Student: The target is an anti-sigma factor antagonist from Actinomycetes, and the binder is a 70-residue minibinder.

Target sequence: MDSIDGLSPTVRDSKDVPGSGLTIAADRTGGLVVLTVRGSIDILTVPQLADAVREAMSGVPAALIIDITAVDFLSSAGMAALVTAHENIAPTSRFGVVADGPATARPMRLVGLDETITIYSTVDEAAVEFAEERDDPYSA

Starting design: SSSEEKKELKRFLVIQTLFELLAHAKESGNKEKFLKRAIKILKHFSKEDKEDYEKLLKLILKIAKAIKED

This is the structural model for those sequences.
Amino acid sequence: MDSIDGLSPTVRDSKDVPGSGLTIAADRTGGLVVLTVRGSIDILTVPQLADAVREAMSGVPAALIIDITAVDFLSSAGMAALVTAHENIAPTSRFGVVADGPATARPMRLVGLDETITIYSTVDEAAVEFAEERDDPYSA
Amino acid sequence: SSSEEKKELKRFLVIQTLFELLAHAKESGNKEKFLKRAIKILKHFSKEDKEDYEKLLKLILKIAKAIKED
Repeated sequence: MDSIDGLSPTVRDSKDVPGSGLTIAADRTGGLVVLTVRGSIDILTVPQLADAVREAMSGVPAALIIDITAVDFLSSAGMAALVTAHENIAPTSRFGVVADGPATARPMRLVGLDETITIYSTVDEAAVEFAEERDDPYSA
Repeated sequence: SSSEEKKELKRFLVIQTLFELLAHAKESGNKEKFLKRAIKILKHFSKEDKEDYEKLLKLILKIAKAIKED
């Protein structure tokens, strides 16, 4: 009976599964899709990440970034999911992961994922590189 | 069978994730957060197959207690 409803709703395109421990927000700007991921990427949440990638790819964007700077745990199953994402994205689109720190970037580099997946420190760094490619020096 | 192979692979990945979380919890300054995550994952999969995961749950709870007391 006594609900407090004074807050204005903030609308955000999100692929949250309540209580899973992973939240994913999608932002689209100029052919670039950024998936901002928060929480834990593990055996319980990998399907949620895979679904978000599949949905983001439905429009075949020019580039897709998975930003995991707010991820506090990345399991081996999670790293395998990033490899699968690369395999699904690379045929048609540019792909990169934004990761920094010991929970994400370090384990990815230790297993050699940076040999296959470009790892950026920030979304801005990735966006600048993708913008430079649109200025292809061979464009007629 | 293909179905049995997939079940065994899932069980392996669950066990792998649990021990990765335990190691992370031991190294981390936030032991309780990651121990709770390990227990949540295990409880989730024990609902699907209680007999396969019951002994593992008891083991993980003992390890979690030891990590918290350390």

How does the binder sit?

Tutor: Two of its three helices form the interface. Binder L13, V14, T17 and F45 surround target I43, while binder L21, H24 and F34 gather around target F73. Binder E20 hydrogen-bonds to target S76, and binder K33 and R37 form salt bridges with target D72 and D42, respectively. All structures and effects here come from computed predictions of the interface, not from measurements.

Student: What about mutating the binder from E to F at position 20 and F to M at position 34?

Tutor: E20, in helix 1, bonds to both the backbone and side chain of target S76; F34, in helix 2, rests against target D72 and F73. The pair is predicted to diminish binding sharply. No reliable pose emerges. Phenylalanine cannot supply glutamate's hydrogen bonds, though either mutation could be responsible.

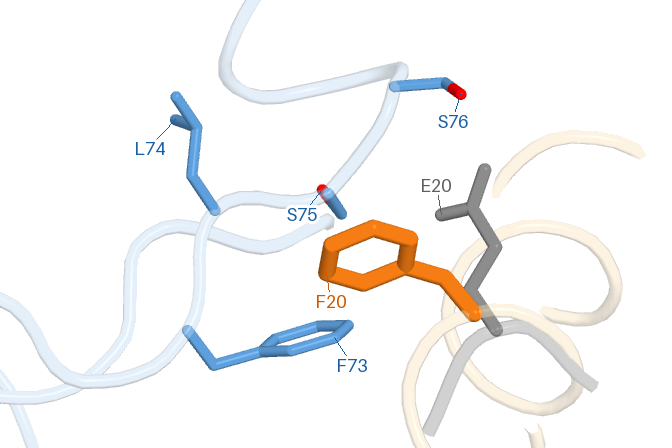
E to F at position 20 is overlaid on the earlier pose, with the old side chain gray, the new orange, and target F73, L74, S75 and S76 blue. Throughout, dashed lines are the polar contacts of just the one model drawn; some don't hold up in repeat predictions, and the text doesn't count them.

Student: And L to I at position 13 with E to D at position 48?

Tutor: L13, in helix 1, touches target I43; loop residue E48 has no lasting target contact. This design ranks higher and becomes the best design so far. I13 still meets target I43 and D48 stays uninvolved, so the contacts leave the gain unexplained.

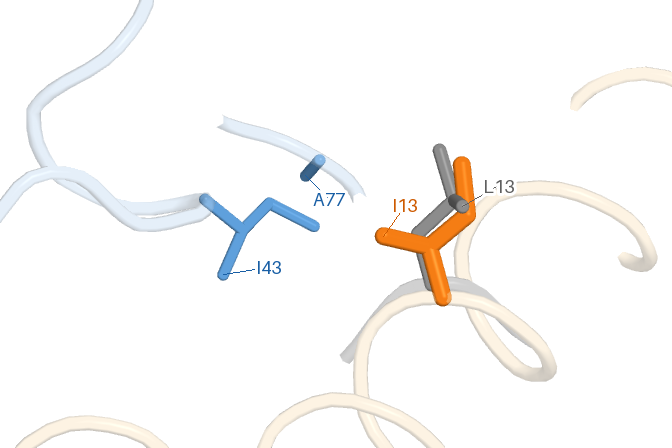
L to I at position 13 appears with target I43 and A77.

Student: How about I to L at position 13 and L to Y at position 21?

Tutor: These helix 1 residues touch target I43 and F73, respectively. The predicted effect is neutral, and neither mutation is kept. Y21 retains the F73 contact and hydrogen-bonds to target S40 and D42. However, L13 only grazes target I43, and binder H24 loses its bond to the target D72 backbone, so gains and losses may cancel.

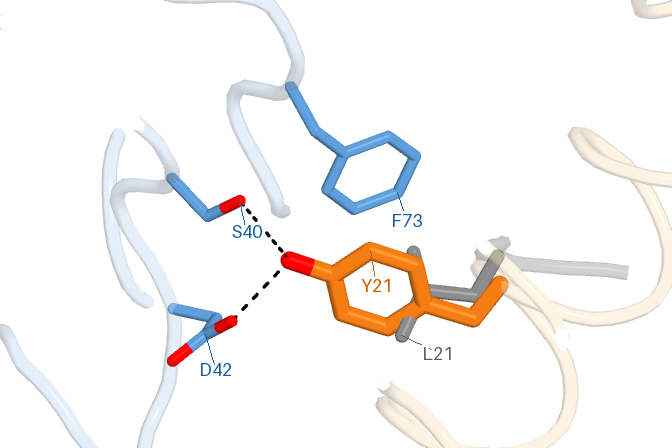
L to Y at position 21 appears with target S40, D42 and F73.

Student: Suppose I to L at position 13 comes with L to A at position 21?

Tutor: The same contacts with target I43 and F73 are at stake. This design ranks far lower, with no dependable pose. It differs from the previous variant only at position 21, suggesting that alanine is too small to cover target F73.

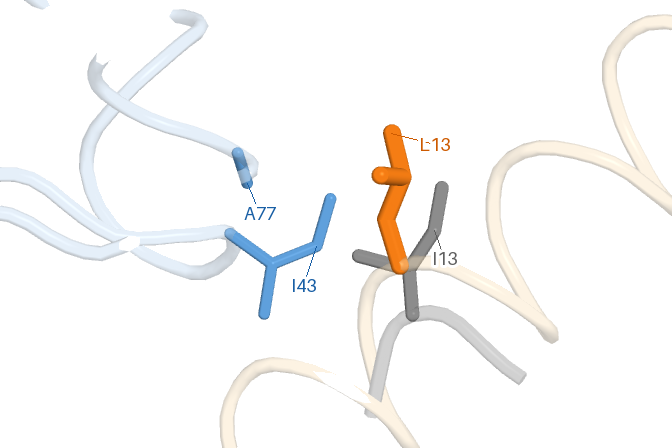
I to L at position 13 is shown with target I43 and A77.

Student: What does F to Y at position 34 do?

Tutor: F34 lies against target D72 and F73. Adding the hydroxyl is predicted to be very harmful in this design. Y34 keeps both contacts and bonds to the target D72 backbone, while binder H24 loses its own bond there and binder K33 settles against D72. Competition for that backbone might contribute.

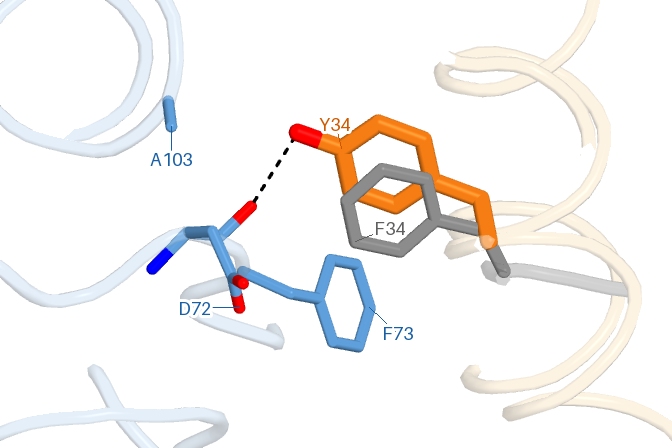
F to Y at position 34 appears with target D72, F73 and A103.

Student: And F to M at position 45?

Tutor: F45, in helix 2, covers target I43 and L44. The predicted effect is strongly negative. M45 reaches only I43, and binder F34 loses contact with target D72. A broad, rigid ring probably spans this hydrophobic pair better than a flexible chain.

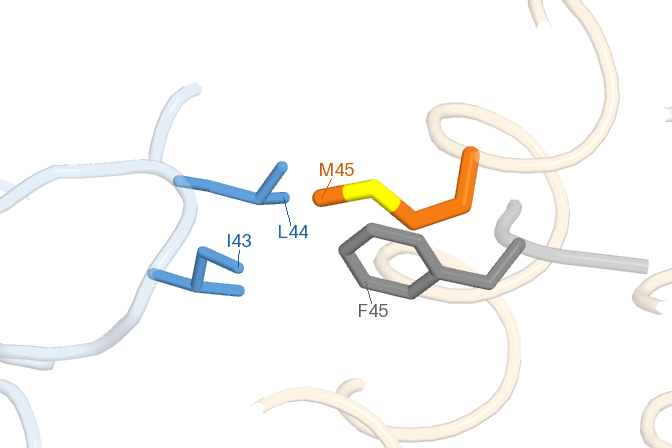
F to M at position 45 is drawn with target I43 and L44.

Student: What about T to L at position 17?

Tutor: In the best design so far, T17 in helix 1 just brushes target D42, I43, F73 and S75. Leucine is predicted to diminish binding greatly, and no clear pose results. It may be too bulky and greasy for this partly polar spot.

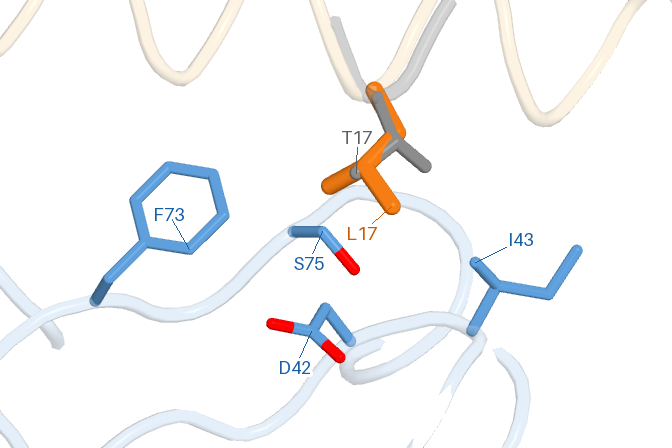
T to L at position 17 is overlaid on the earlier pose beside target D42, I43, F73 and S75.

Student: How do K to V at position 10 and H to R at position 44 fare?

Tutor: K10, in helix 1, skims target I43; H44, in helix 2, leans on target L44. The design ranks lower. V10 remains marginal, while R44 keeps the L44 contact and adds a salt bridge to target D5. These contacts don't explain the decline, but an extra salt bridge evidently guarantees nothing.

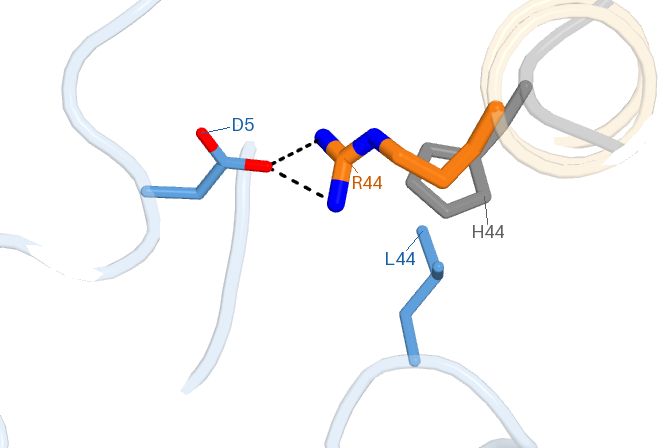
H to R at position 44 appears with target D5 and L44.

Student: What about T to D at position 17 with F to Y at position 34?

Tutor: T17 lightly contacts target D42, I43, F73 and S75, and F34 meets target D72 and F73. Together the mutations are predicted to boost binding, and both are carried forward. D17 hydrogen-bonds to target S75 and the I43 backbone, despite the like charge of target D42 nearby. Y34 bonds to the target D72 backbone. Binder V14 gains contact with target I43, while binder E20 leaves target F73. Since Y34 alone ranked far lower, aspartate's new bonds plausibly drive the gain, though the two mutations may cooperate.

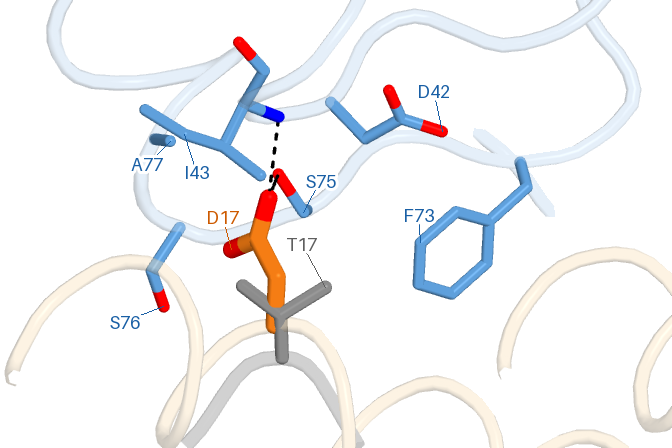
T to D at position 17 appears with target D42, I43, F73, S75, S76 and A77.

Student: And L to F at position 21 with H to G at position 24?

Tutor: Both residues press on target F73 from helix 1. The pair is predicted to be very harmful, leaving the pose uncertain. Glycine removes a side chain and may loosen the helix, while phenylalanine may fit differently; their effects can't be separated.

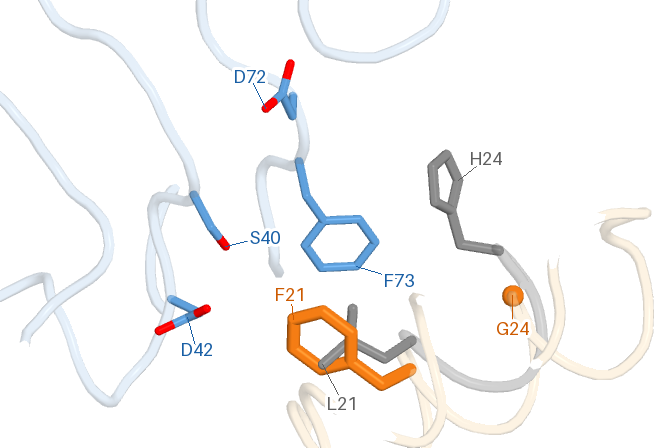
L to F at position 21 and H to G at position 24 appear with target S40, D42, D72 and F73.

Student: What happens with I to A at position 13 and F to K at position 19?

Tutor: I13 contacts target I43; F19, also in helix 1, has no consistent target partner. The predicted effect is negative. A13 hardly reaches I43, and K19 gains no partner. Either reduced interface packing or a disturbance within the binder could be the cause.

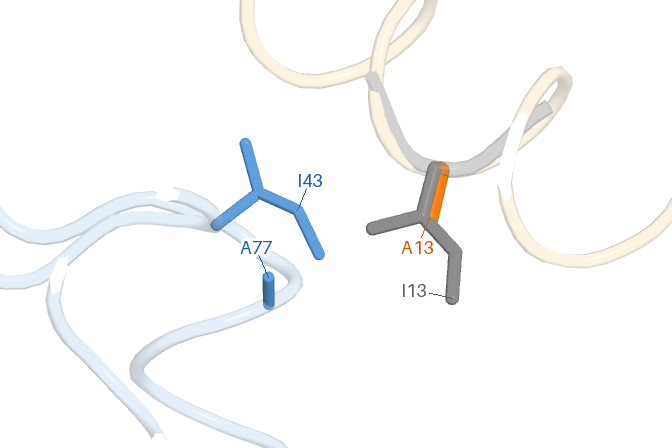
I to A at position 13 is shown with target I43 and A77.

Student: How about L to I at position 57 and A to I at position 64?

Tutor: Both sit in helix 3, off the interface. The mutations are predicted to be harmless but bring no gain, so they aren't kept. Neither isoleucine engages the target, which probably explains it.

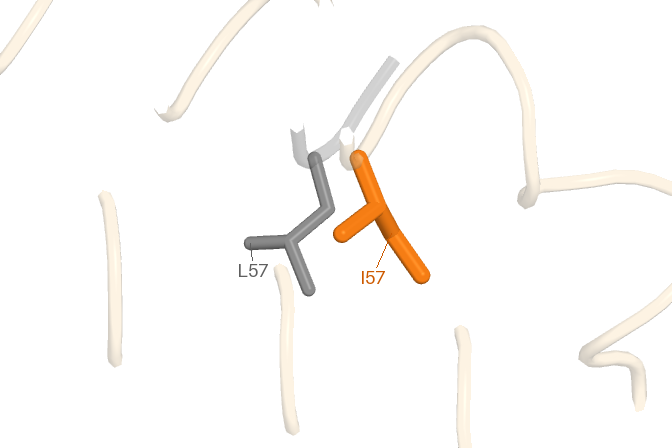
L to I at position 57 is shown, with no target residue near enough to draw.

Student: And I to A at position 15?

Tutor: I15 is in helix 1 but makes no sustained target contact. Alanine is predicted to be helpful and joins the best design so far. A15 makes no such contact either, so any benefit is presumably indirect, perhaps through alanine's strong preference for helices.

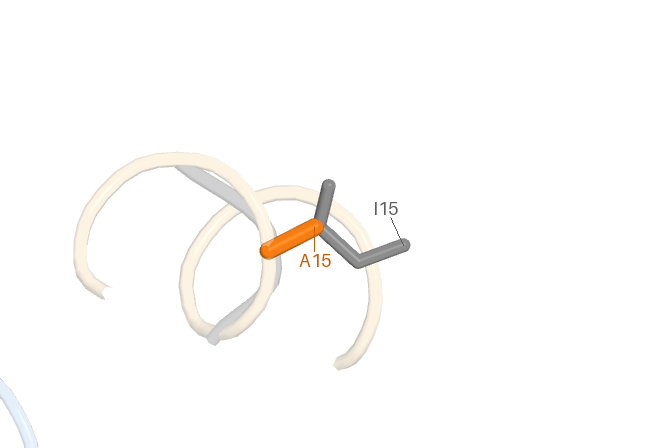
I to A at position 15 is shown, with no target residue in drawing range.

Student: What does E to Y at position 20 do?

Tutor: E20 holds target S76 through backbone and side-chain hydrogen bonds. The design ranks far lower. Y20 lies against target F73 and S75, but the bonds are gone. As the earlier phenylalanine design also suggests, an aromatic ring seems a poor substitute for this carboxylate.

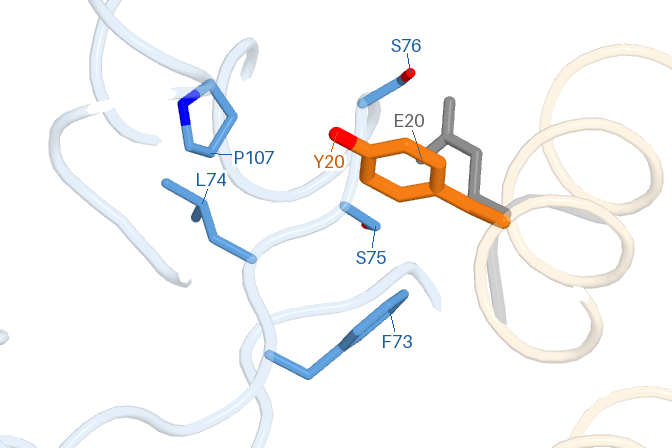
E to Y at position 20 appears with target F73, L74, S75, S76 and P107.

Student: What about I to A at position 13 with K to P at position 50?

Tutor: I13 rests on target I43, while K50, in helix 3, is outside the interface. Predicted binding is essentially unchanged, and neither mutation is retained. A13 again only skims I43, and P50 stays clear of the target. Position 13 may therefore tolerate a small residue, unless proline compensates.

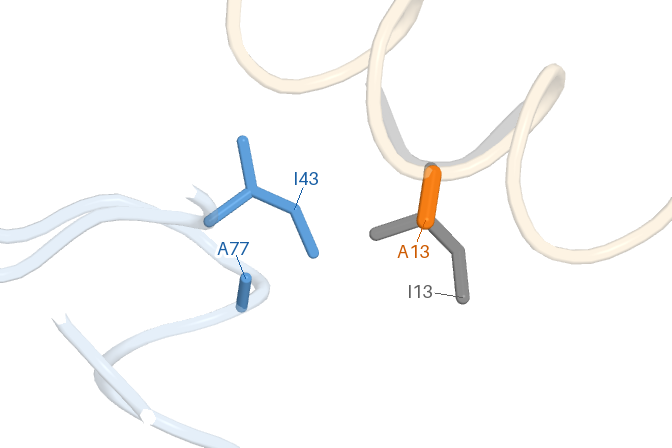
I to A at position 13 is drawn beside target I43 and A77.

Student: And F to K at position 19 with L to V at position 35?

Tutor: Neither F19 nor L35, in helix 2, holds a target contact. The pair is predicted to diminish binding. The replacements add no contacts. Both designs containing K19 rank lower, hinting that F19 supports the binder's fold, although that mutation never appears alone.

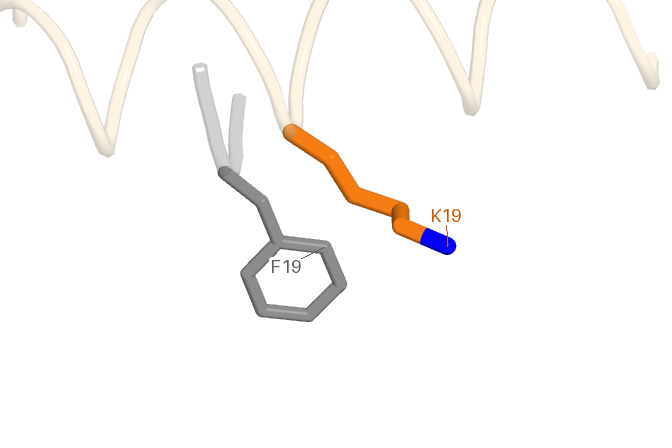
F to K at position 19 is shown, with no target residue close enough to include.

Student: How does E to D at position 69 fare?

Tutor: E69 lies at the end of helix 3, without a regular target partner. The design ranks about level, so glutamate stays. D69 keeps the charge and remains off the interface, likely changing little.

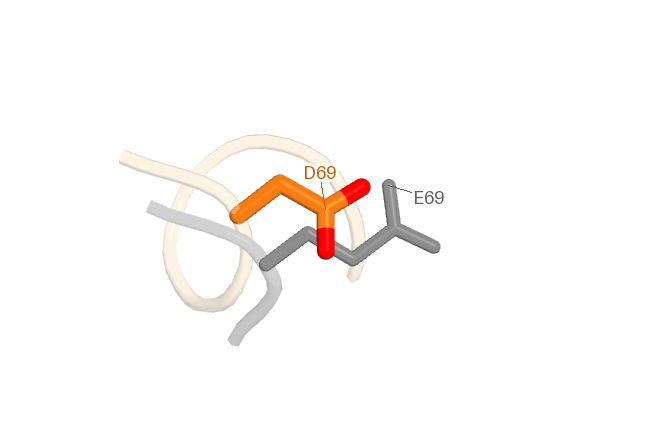
E to D at position 69 appears without any nearby target residue.

Student: What about D to L at position 17 and R to N at position 37?

Tutor: D17 now bonds to target S75 and the backbones of target I43 and A77. R37, in helix 2, pairs with target D42 and bonds to the target S20 backbone. The predicted effect is strongly negative, with no trustworthy pose. Leucine's side chain cannot hydrogen-bond, and asparagine lacks arginine's reach and charge, so either loss could matter.

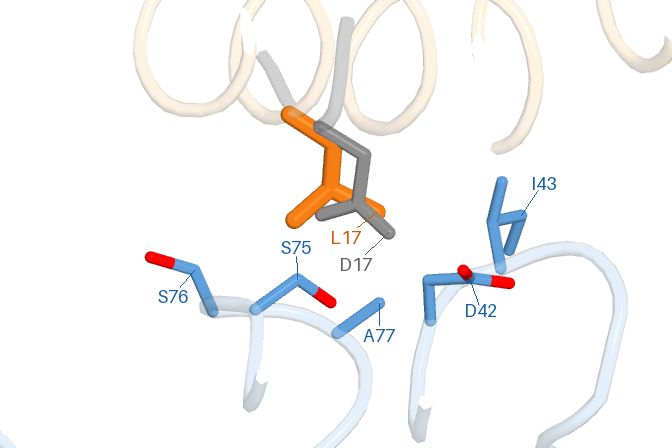
D to L at position 17 is overlaid on the earlier pose beside target D42, I43, S75, S76 and A77.

Student: And L to T at position 59 with L to E at position 61?

Tutor: Neither of these helix 3 leucines engages the target. The mutations are predicted to be harmless, though without benefit, and aren't adopted. The polar replacements also stay off the interface, which may be why they are tolerated.

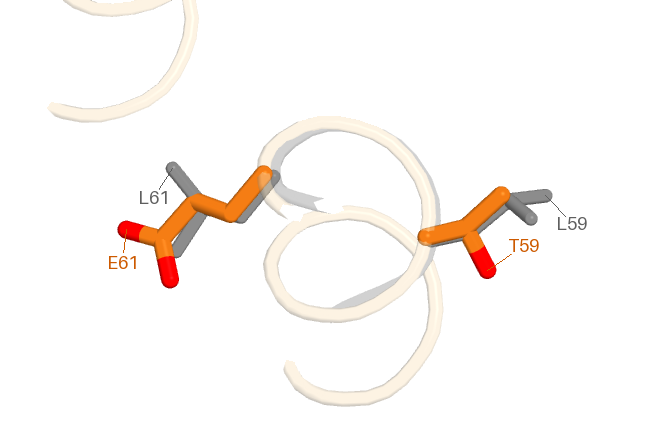
L to T at position 59 and L to E at position 61 appear without nearby target residues.

Student: Which design is best overall?

Tutor: It combines L to I at position 13, I to A at position 15, T to D at position 17, F to Y at position 34 and E to D at position 48. It ranks far higher than the start, and its interface is predicted with confidence.

Final design: SSSEEKKELKRFIVAQDLFELLAHAKESGNKEKYLKRAIKILKHFSKDDKEDYEKLLKLILKIAKAIKED

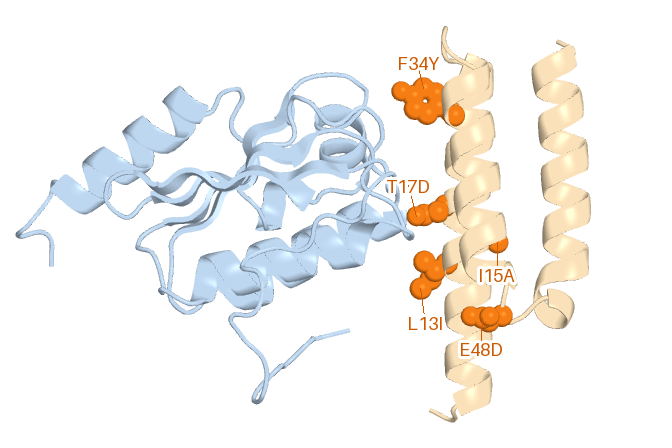
The final complex shows the target in pale blue and the binder in pale orange, with mutated side chains as orange spheres.

Student: So what does this target want from a binder?

Tutor: The predictions favor hydrogen-bond acceptors set among hydrophobic contacts. Binder D17 and E20 offer carboxylates to target S75, S76 and nearby backbone groups, with binder Q16 also bonding to S76. Binder I13, V14, I41, H44 and F45 cover target I43 and L44, with phenylalanine preferred over methionine at position 45. Binder L21 and H24 cover target F73, and position 21 appears to need bulk. Positive binder residues K33 and R37 complement target D72 and D42, though neither is varied alone. Binder Y34 is favored only alongside D17.

The predictions argue against leucine at binder position 17, aromatics at 20, alanine at 21 and, less certainly, glycine at 24 or lysine at 19. They favor preserving the polar bonds and hydrophobic cover over simply adding contacts.